# Reading a nanobody interface with SixA

The starting design is a 121-residue nanobody that sits against the C-terminal stretch of its target, the phosphohistidine phosphatase SixA from Cytophagales. All structures and outcomes here come from computation, not from measurement.

Target: MAKTLFLARHAQAMEKQPGETDFDRQLNSKGLQNSTRMGMNFSNKDMQFDIIISSPAERARSTATLIAEQLKYDTSKIHLNPEIYEASVRTLLQVVNQLKDEWNTVLLVAHNPTVSYLAEYLTKWEIGDMTTCGVVQIEFNFDKWSMLSEGTGTFMSYEYPDLLNF

Starting design: QVQLQESGGGVVGPGGSLRLACAFSGRTQGVLASAWFRQTPGEERDFVAAIITGSGYTSYGDFVEGRFTITRDNAKNTVNLQMNFLKPEDTADYYCAAKALTRRGKPEIYWGQGTQVTVSS

Predicted starting complex, target first:
Amino acid sequence: MAKTLFLARHAQAMEKQPGETDFDRQLNSKGLQNSTRMGMNFSNKDMQFDIIISSPAERARSTATLIAEQLKYDTSKIHLNPEIYEASVRTLLQVVNQLKDEWNTVLLVAHNPTVSYLAEYLTKWEIGDMTTCGVVQIEFNFDKWSMLSEGTGTFMSYEYPDLLNF
Amino acid sequence: QVQLQESGGGVVGPGGSLRLACAFSGRTQGVLASAWFRQTPGEERDFVAAIITGSGYTSYGDFVEGRFTITRDNAKNTVNLQMNFLKPEDTADYYCAAKALTRRGKPEIYWGQGTQVTVSS
């Protein structure tokens, strides 16, 4: 079956507080609202993910959790992959190349700039810096995640919270 | 990049219906969202309706009051506005708009040339 990858940048986070690690930075109120909004948008089109994979950093994990809740996806099944936190583009590509082939539709929540670079690498579209809570949908006409490489993906959509603000 | 062409405007009596269409050409794959606006002479453009290409999520201006429906046909690269129960207040130039990725990646707004809708007895 064809593969569909949704690449998401985590939602807006609070500024780092004194004594707080970057890993523990939390979503701010806008980030919480936008994560819920994006989940609702997916739910409105009856989106189903075979797996949601996220960086374990608090801001990414929270984004994934809020999206999952709107989809009635069991949040205990969200896969946290530590390699995504502070990943290079090559490392993030390796994470995607190692996805199980039984998964056909995957949401991956990660960080800029790396998530934006991976989206451009896979599609050869000049997407630019993805917004917080932005999601790029990419389709591949093969049945193995290991085959994802430069320019093999078809850019299908890019959605973000302020998209309807003309 | 992307080019927009409206059609379907015309003259109709009160209570009547019209269907506007906006055809996209050029770099259509990069269209992220589409919208309809309307404008009367000397006034700013009023938001009518918008639709997200991917999710199909829609939004409407308050004055629409359930009378208009925006739809997108991704295969034909068109966005349509079905207008029912038209009132004289709906008389305006109707413009389609698209928010689309550019060759530099950043989304920009592209506008059509407009189509006139006149609601009169």
């Amino acid at each position: 079956m064809a593969k569909t990858l949704f690449l998401a940048r985590h939602a807006q986070a609070m500024e780092k507080q004194p004594g707080e690690t970057d890993f523990d930075r939390q979503l701010n109120s806008k980030g919480l609202q936008n994560s819920t909004r994006m989940g609702m948008n997916f739910s409105n089109k009856d989106m189903q993910f075979d797996i949601i994979i996220s960086s374990p950093a608090e801001r990414a994990r929270s984004t994934a959790t809020l999206i999952a809740e709107q989809l009635k996806y069991d949040t205990s099944k969200i896969h946290l992959n530590p390699e995504i936190y502070e990943a290079s583009v090559r490392t993030l590509l390796q994470v995607v190349n190692q996805l199980k082939d039984e998964w056909n539709t995957v949401l991956l929540v990660a960080h800029n700039p790396t998530v934006s670079y991976l989206a451009e690498y896979l599609t050869k579209w000049e997407i630019g810096d993805m917004t917080t809570c932005g999601v790029v949908q990419i389709e591949f006409n093969f049945d193995k995640w290991s085959m994802l490489s430069e320019g093999t993906g078809t850019f299908m959509s890019y959605e973000y919270p302020d998209l309807l603000n003309f | 990049q992307v080019q927009l062409q409206e059609s379907g405007g015309g003259v109709v009596g009160p209570g009547g219906s019209l269907r506007l269409a906006c055809a996209f050409s050029g770099r259509t794959q990069g269209v992220l969202a589409s919208a309809w606006f309307r404008q009367t002479p000397g006034e700013e453009r009023d938001f009518v309706a918008a639709i997200i290409t991917g999710s199909g999520y829609t939004s409407y201006g308050d004055f629409v009051e359930g009378r208009f429906t925006i739809t997108r046909d991704n295969a034909k690269n068109t966005v349509n506005l079905q207008m029912n129960f038209l009132k004289p207040e709906d008389t305006a130039d109707y413009y389609c708009a698209a928010k689309a990725l550019t060759r530099r990646g950043k989304p920009e707004i592209y506008w059509g040339q407009g189509t006139q809708v006149t609601v009169s007895s």

Numbering is sequential along each chain, not by an antibody scheme. The binder's Ala33, Ala35, Phe37, Ala97, Lys99 and Ile109 surround the target's last residue, Phe166. CDR1 and CDR3 reach target Trp125, Phe155 and Leu163, while CDR2 lies along target Lys45, Glu159 and Leu164.

Each round changes a binder residue in the reference, meaning the best design so far.

## Round 1: Pro107Trp

Pro107, in CDR3, rests against target Tyr160. The predicted effect of tryptophan on binding is unfavorable, so proline stays. The indole hydrogen-bonds to Tyr160, but accommodating its bulk may cost more than the bond returns.

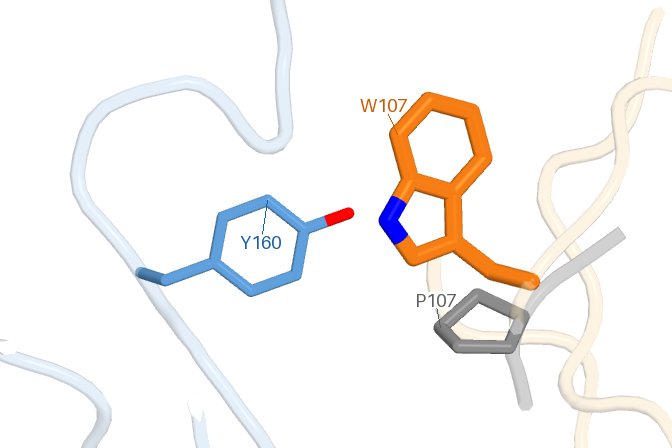
Pro107Trp beside target Tyr160, with the old side chain gray, the new one orange and target residues blue. These views use one predicted model apiece and draw its polar contacts as dashes; some don't hold up in repeat predictions, and the text doesn't count them.

## Round 2: Gly54Thr

Gly54, in CDR2, grazes target Ser157 and Glu159. Threonine yields a binder predicted to match the reference and is not kept. It packs against Ser157 and hydrogen-bonds to Glu159, while binder Ala50 meets target Phe166. These added contacts bring no evident gain.

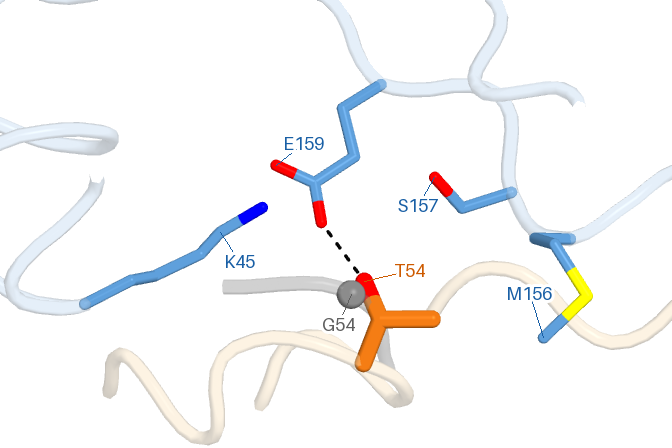
Gly54Thr with target Lys45, Met156, Ser157 and Glu159.

## Round 3: Gln29Arg

Gln29, in CDR1, lies against target Trp125 and hydrogen-bonds to the backbone of target Phe155. Arginine does essentially nothing to predicted binding, and glutamine stays. The packing survives without the hydrogen bond, suggesting that this bond is dispensable when a long side chain still covers Trp125.

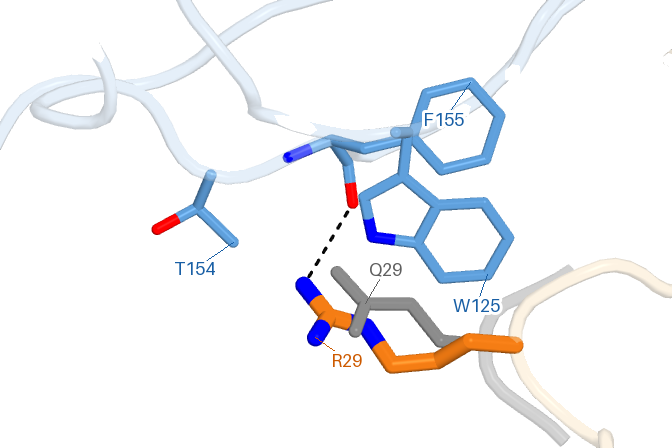
Gln29Arg with target Trp125, Thr154 and Phe155.

## Round 4: Ala35Gly

Ala35 sets its methyl group against target Phe166. The glycine variant is expected to associate as readily as the reference and is set aside. Little contact remains at this position, so the other residues around the ring probably suffice.

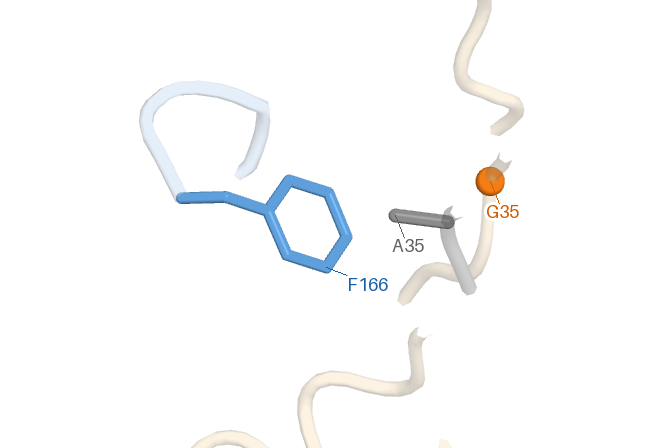
Ala35Gly beside target Phe166.

## Round 5: Leu32Tyr

Leu32, in CDR1, nestles against target Tyr158 and Leu163. Following the change, the modelled complex is far less stable, and leucine stays. The variant cannot be placed reliably on the target, so its contacts are unknown. Plausibly, a longer, rigid ring with a polar tip does not fit this hydrophobic spot.

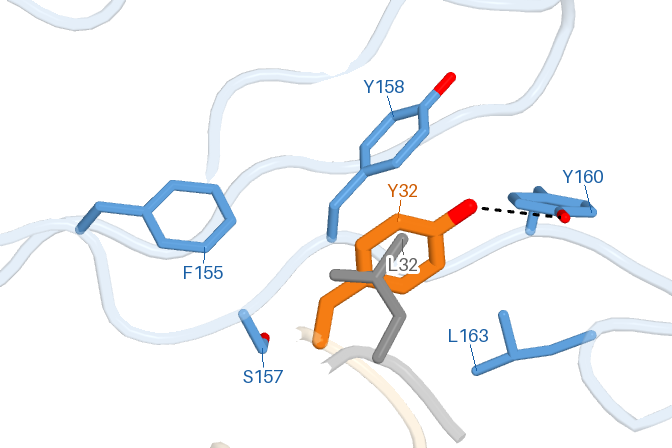
Leu32Tyr with target Phe155, Ser157, Tyr158, Tyr160 and Leu163.

## Round 6: Tyr57Thr

Tyr57, in CDR2, leans on target Leu164. The computed effect of threonine on binding is favorable, and this variant becomes the reference. Thr57 only brushes target Asn41 and Leu164, while binder Ala50 gains contact with Phe166. Removing the ring may let the binder settle better. The Ala50 contact alone is an unlikely explanation, since it also appears in round 2.

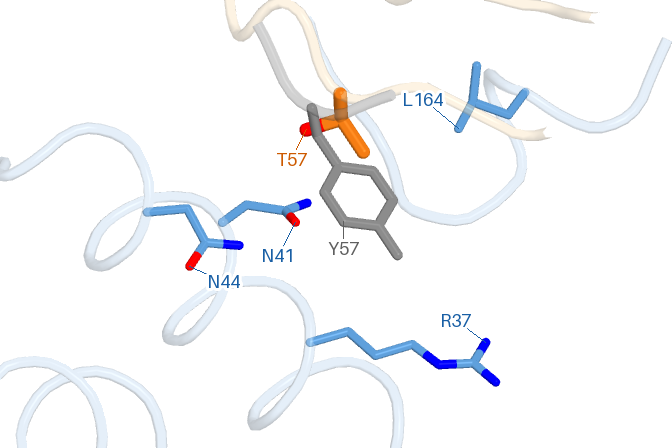
Tyr57Thr with target Arg37, Asn41, Asn44 and Leu164.

## Round 7: Pro107Val

In the current reference, Pro107 only skims target Tyr160. Valine yields a tighter predicted binder and is carried forward with Thr57. It makes equally little contact, but elsewhere binder Arg27 forms a salt bridge with target Glu126. Local contacts do not explain the gain. Perhaps valine relaxes proline's backbone constraint without adding tryptophan's bulk.

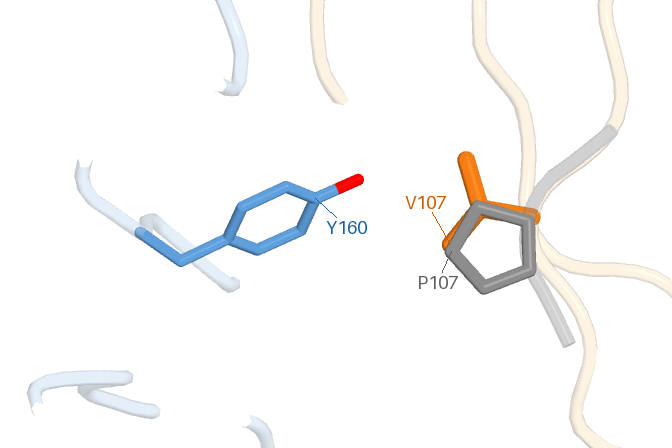
Pro107Val beside target Tyr160.

## Round 8: Ala33Pro

Ala33 fits against target Leu163 and Phe166. Proline sharply reduces predicted binding and is discarded. No dependable bound arrangement emerges. Because proline removes a backbone NH and restricts the chain's angles, it may distort the surface that receives the target's tail.

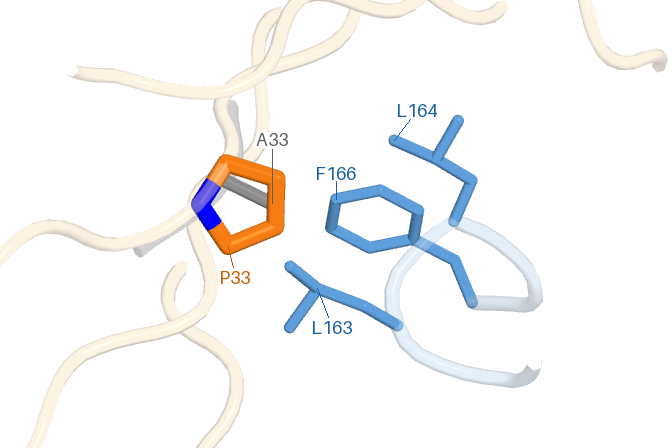
Ala33Pro with target Leu163, Leu164 and Phe166.

## Round 9: Ser55Asp

Ser55, in CDR2, touches target Lys45, bonds through its backbone to Lys45 and target Glu159, and offers its hydroxyl to Glu159. The aspartate variant is predicted to associate about as readily as the reference, so serine stays. Asp55 contacts both residues but keeps only the backbone bond to Glu159. The nearby positive lysine may offset the repulsion between the acids.

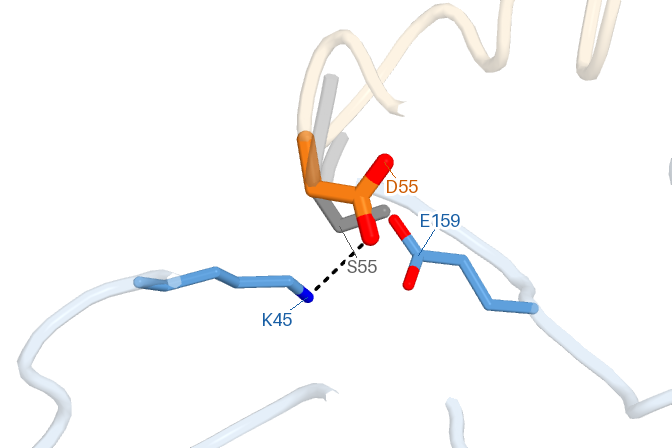
Ser55Asp with target Lys45 and Glu159.

## Round 10: Arg27Tyr

Arg27, in CDR1, lies on target Trp125 and pairs with target Glu126. With tyrosine, the modelled complex is less stable, and arginine is retained. The ring hardly reaches Trp125 and cannot form the salt bridge, and binder Gln29 loses its bond to Phe155. Arginine's flexible reach and charge probably suit this aromatic and acidic patch better.

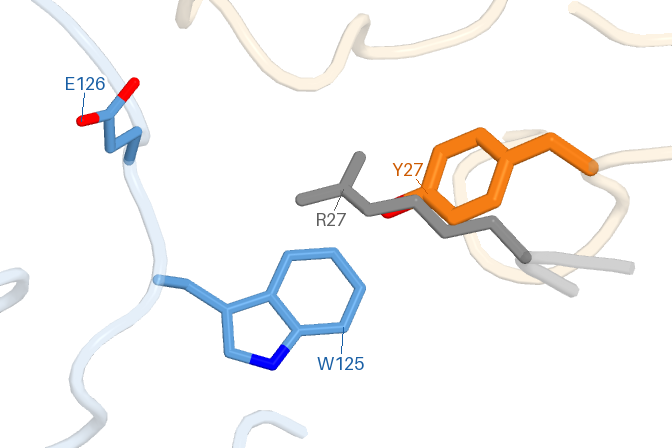
Arg27Tyr with target Trp125 and Glu126.

## Round 11: Gly30Asp

Gly30, also in CDR1, makes only glancing contact with target Trp125. The predicted effect of aspartate on binding is strongly unfavorable, so glycine stays. Asp30 itself remains marginal, but binder Arg27 loses both Trp125 and Glu126, and Gln29 loses its bond to Phe155. Glycine may permit a loop shape that positions these neighbors.

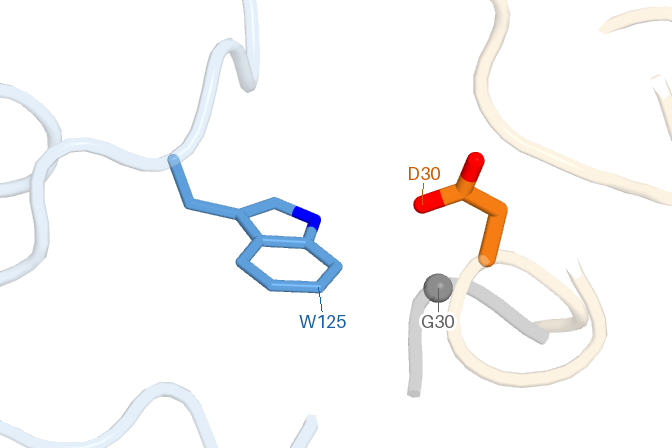
Gly30Asp beside target Trp125.

## Round 12: Gly56Val

Gly56, in CDR2, sits at the fringe of target Lys45. Valine gives a binder computed to be equivalent to the reference and is not adopted. It grazes target Asn44, while the Arg27 salt bridge and the Ser55 backbone bond to Glu159 disappear. Neither interaction therefore seems essential.

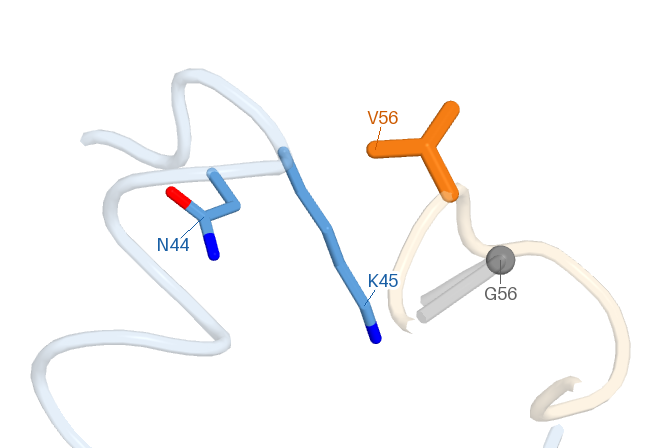
Gly56Val with target Asn44 and Lys45.

## Round 13: Ile52Thr

Ile52, in CDR2, packs against target Glu159, Leu163 and Leu164. Threonine improves predicted binding and joins Thr57 and Val107 in the reference. It keeps that packing and adds a hydrogen bond to Glu159. Binder Ala50 now meets Leu164 and Thr57 meets Asn41, although the Arg27 salt bridge and Ser55's packing on Lys45 are lost. Threonine likely suits this mixed surface because it offers a hydroxyl to the acid and a methyl to the leucines.

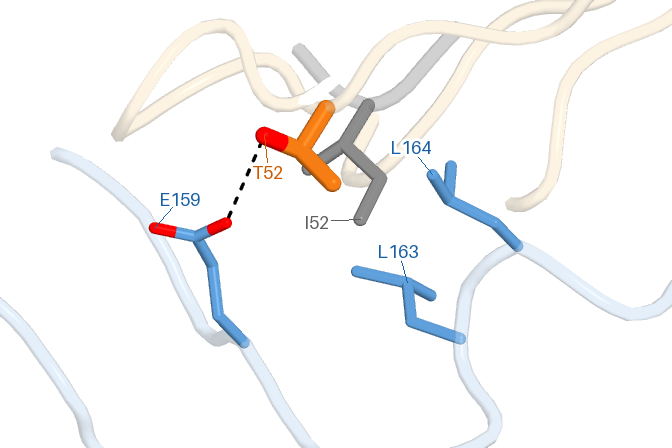
Ile52Thr with target Glu159, Leu163 and Leu164.

## Round 14: Ser59Gly

Ser59, in CDR2, scarcely touches target Leu164. The glycine variant is expected to associate as readily as the reference and is left behind. Contact remains minimal, suggesting that this side chain contributes little.

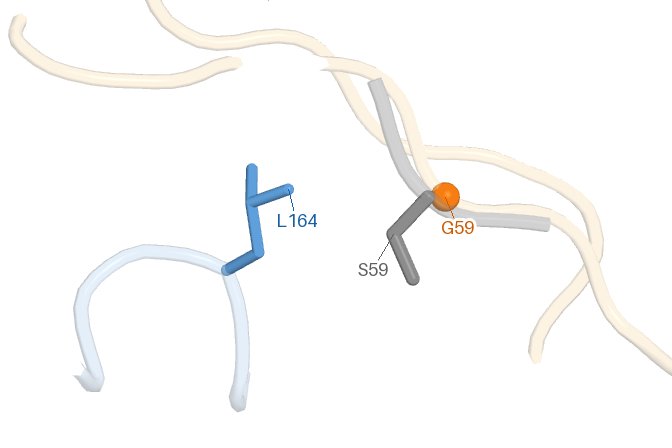
Ser59Gly beside target Leu164.

## Round 15: Lys99Tyr

Lys99, in CDR3, hydrogen-bonds to the backbone of target Leu163 and Asn165 and packs against Leu163 and Phe166. Following the change, the predicted complex is much less stable, so lysine stays. Tyrosine keeps only the Phe166 contact. Binder Phe47 also reaches that ring, but Ala33 and Ala35 lose it, and Thr52 loses Leu163. Lysine's amino group probably pins the tail's carbonyls in a way the bulkier ring cannot.

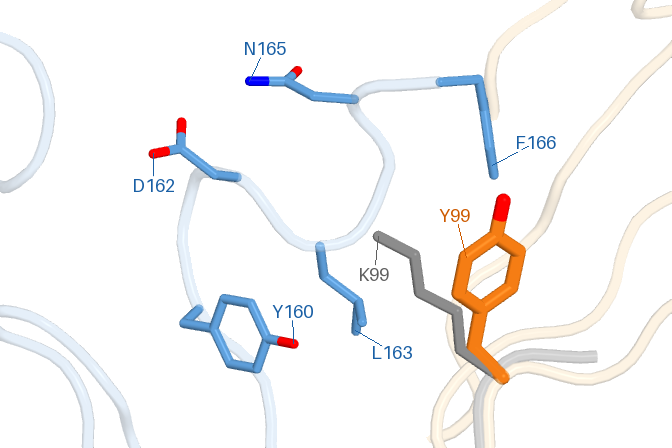
Lys99Tyr with target Tyr160, Asp162, Leu163, Asn165 and Phe166.

## Round 16: Gly56Tyr

Gly56 still has only a faint contact with target Lys45. The computed effect of tyrosine on binding is negligible, and glycine stays. Tyr56 brushes target Glu159, and binder Gly54 gains a backbone bond to Lys45. As with valine, the side chain seems too peripheral to matter.

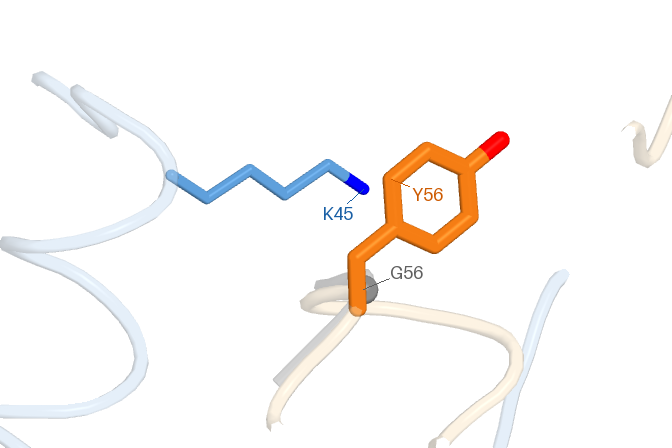
Gly56Tyr beside target Lys45.

## Round 17: Ala35Ser

Ala35 continues to rest on target Phe166. Serine yields a binder predicted to equal the reference and is not kept. It preserves the contact, and together with round 4 suggests that several small residues are acceptable here.

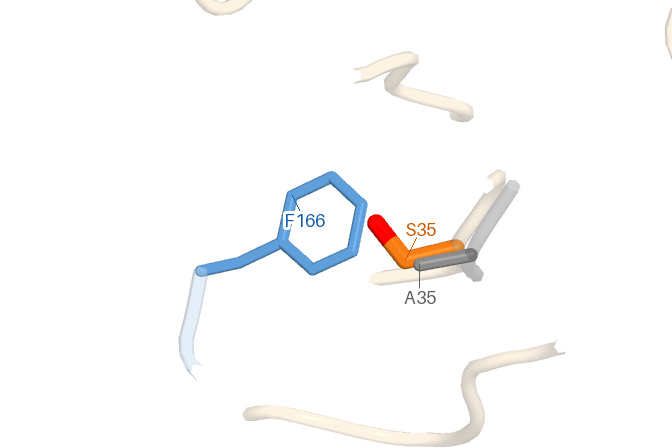
Ala35Ser beside target Phe166.

## Round 18: Ser55Thr

Ser55 now bonds to target Glu159 through both backbone and side chain. Threonine leaves predicted binding essentially unchanged, so serine stays. It retains those bonds and adds packing against target Asn41, Phe42 and Glu159. Given the aspartate result too, this position appears tolerant of small polar residues.

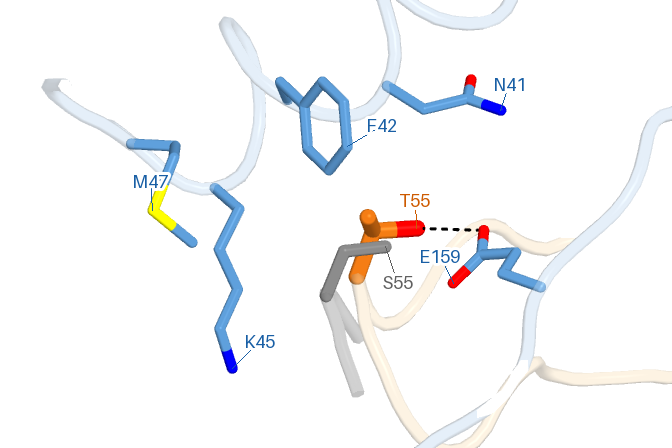
Ser55Thr with target Asn41, Phe42, Lys45, Met47 and Glu159.

## The resulting design

The best design is Ile52Thr + Tyr57Thr + Pro107Val. Its predicted binding is far better than that of the start, and its interface is modelled with confidence.

Final design: QVQLQESGGGVVGPGGSLRLACAFSGRTQGVLASAWFRQTPGEERDFVAAITTGSGTTSYGDFVEGRFTITRDNAKNTVNLQMNFLKPEDTADYYCAAKALTRRGKVEIYWGQGTQVTVSS

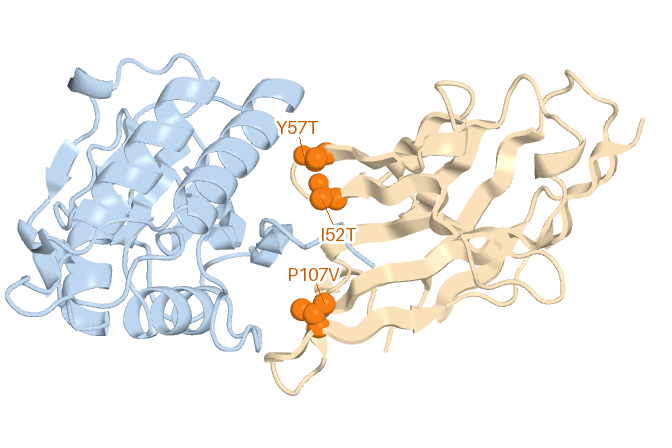
The final complex, with the target pale blue, the binder pale orange and side chains that differ from the start as orange spheres.

## What this target wants from a binder

The predictions favor a close fit around the target's tail. Binder Lys99 supplies hydrogen bonds to the tail's backbone, and Leu32 gives aliphatic packing against target Phe155, Tyr158 and Leu163. Target Phe166 is enclosed by binder Ala33, Ala50, Ala97, Phe37, Ile109 and a small residue at 35, although several of these positions remain untested.

In CDR2, they favor threonine at 52, between target Glu159 and the leucines, and threonine over tyrosine at 57. Binder positions 54, 55, 56 and 59 tolerate the changes tried without gaining from them. In CDR3, valine is preferred at 107, despite making little contact.

Near target Trp125, they favor long side chains at binder positions 27 and 29, with Gly30 preserved. The changes to avoid are tyrosine at 27, 32 or 99, aspartate at 30, proline at 33 and tryptophan at 107.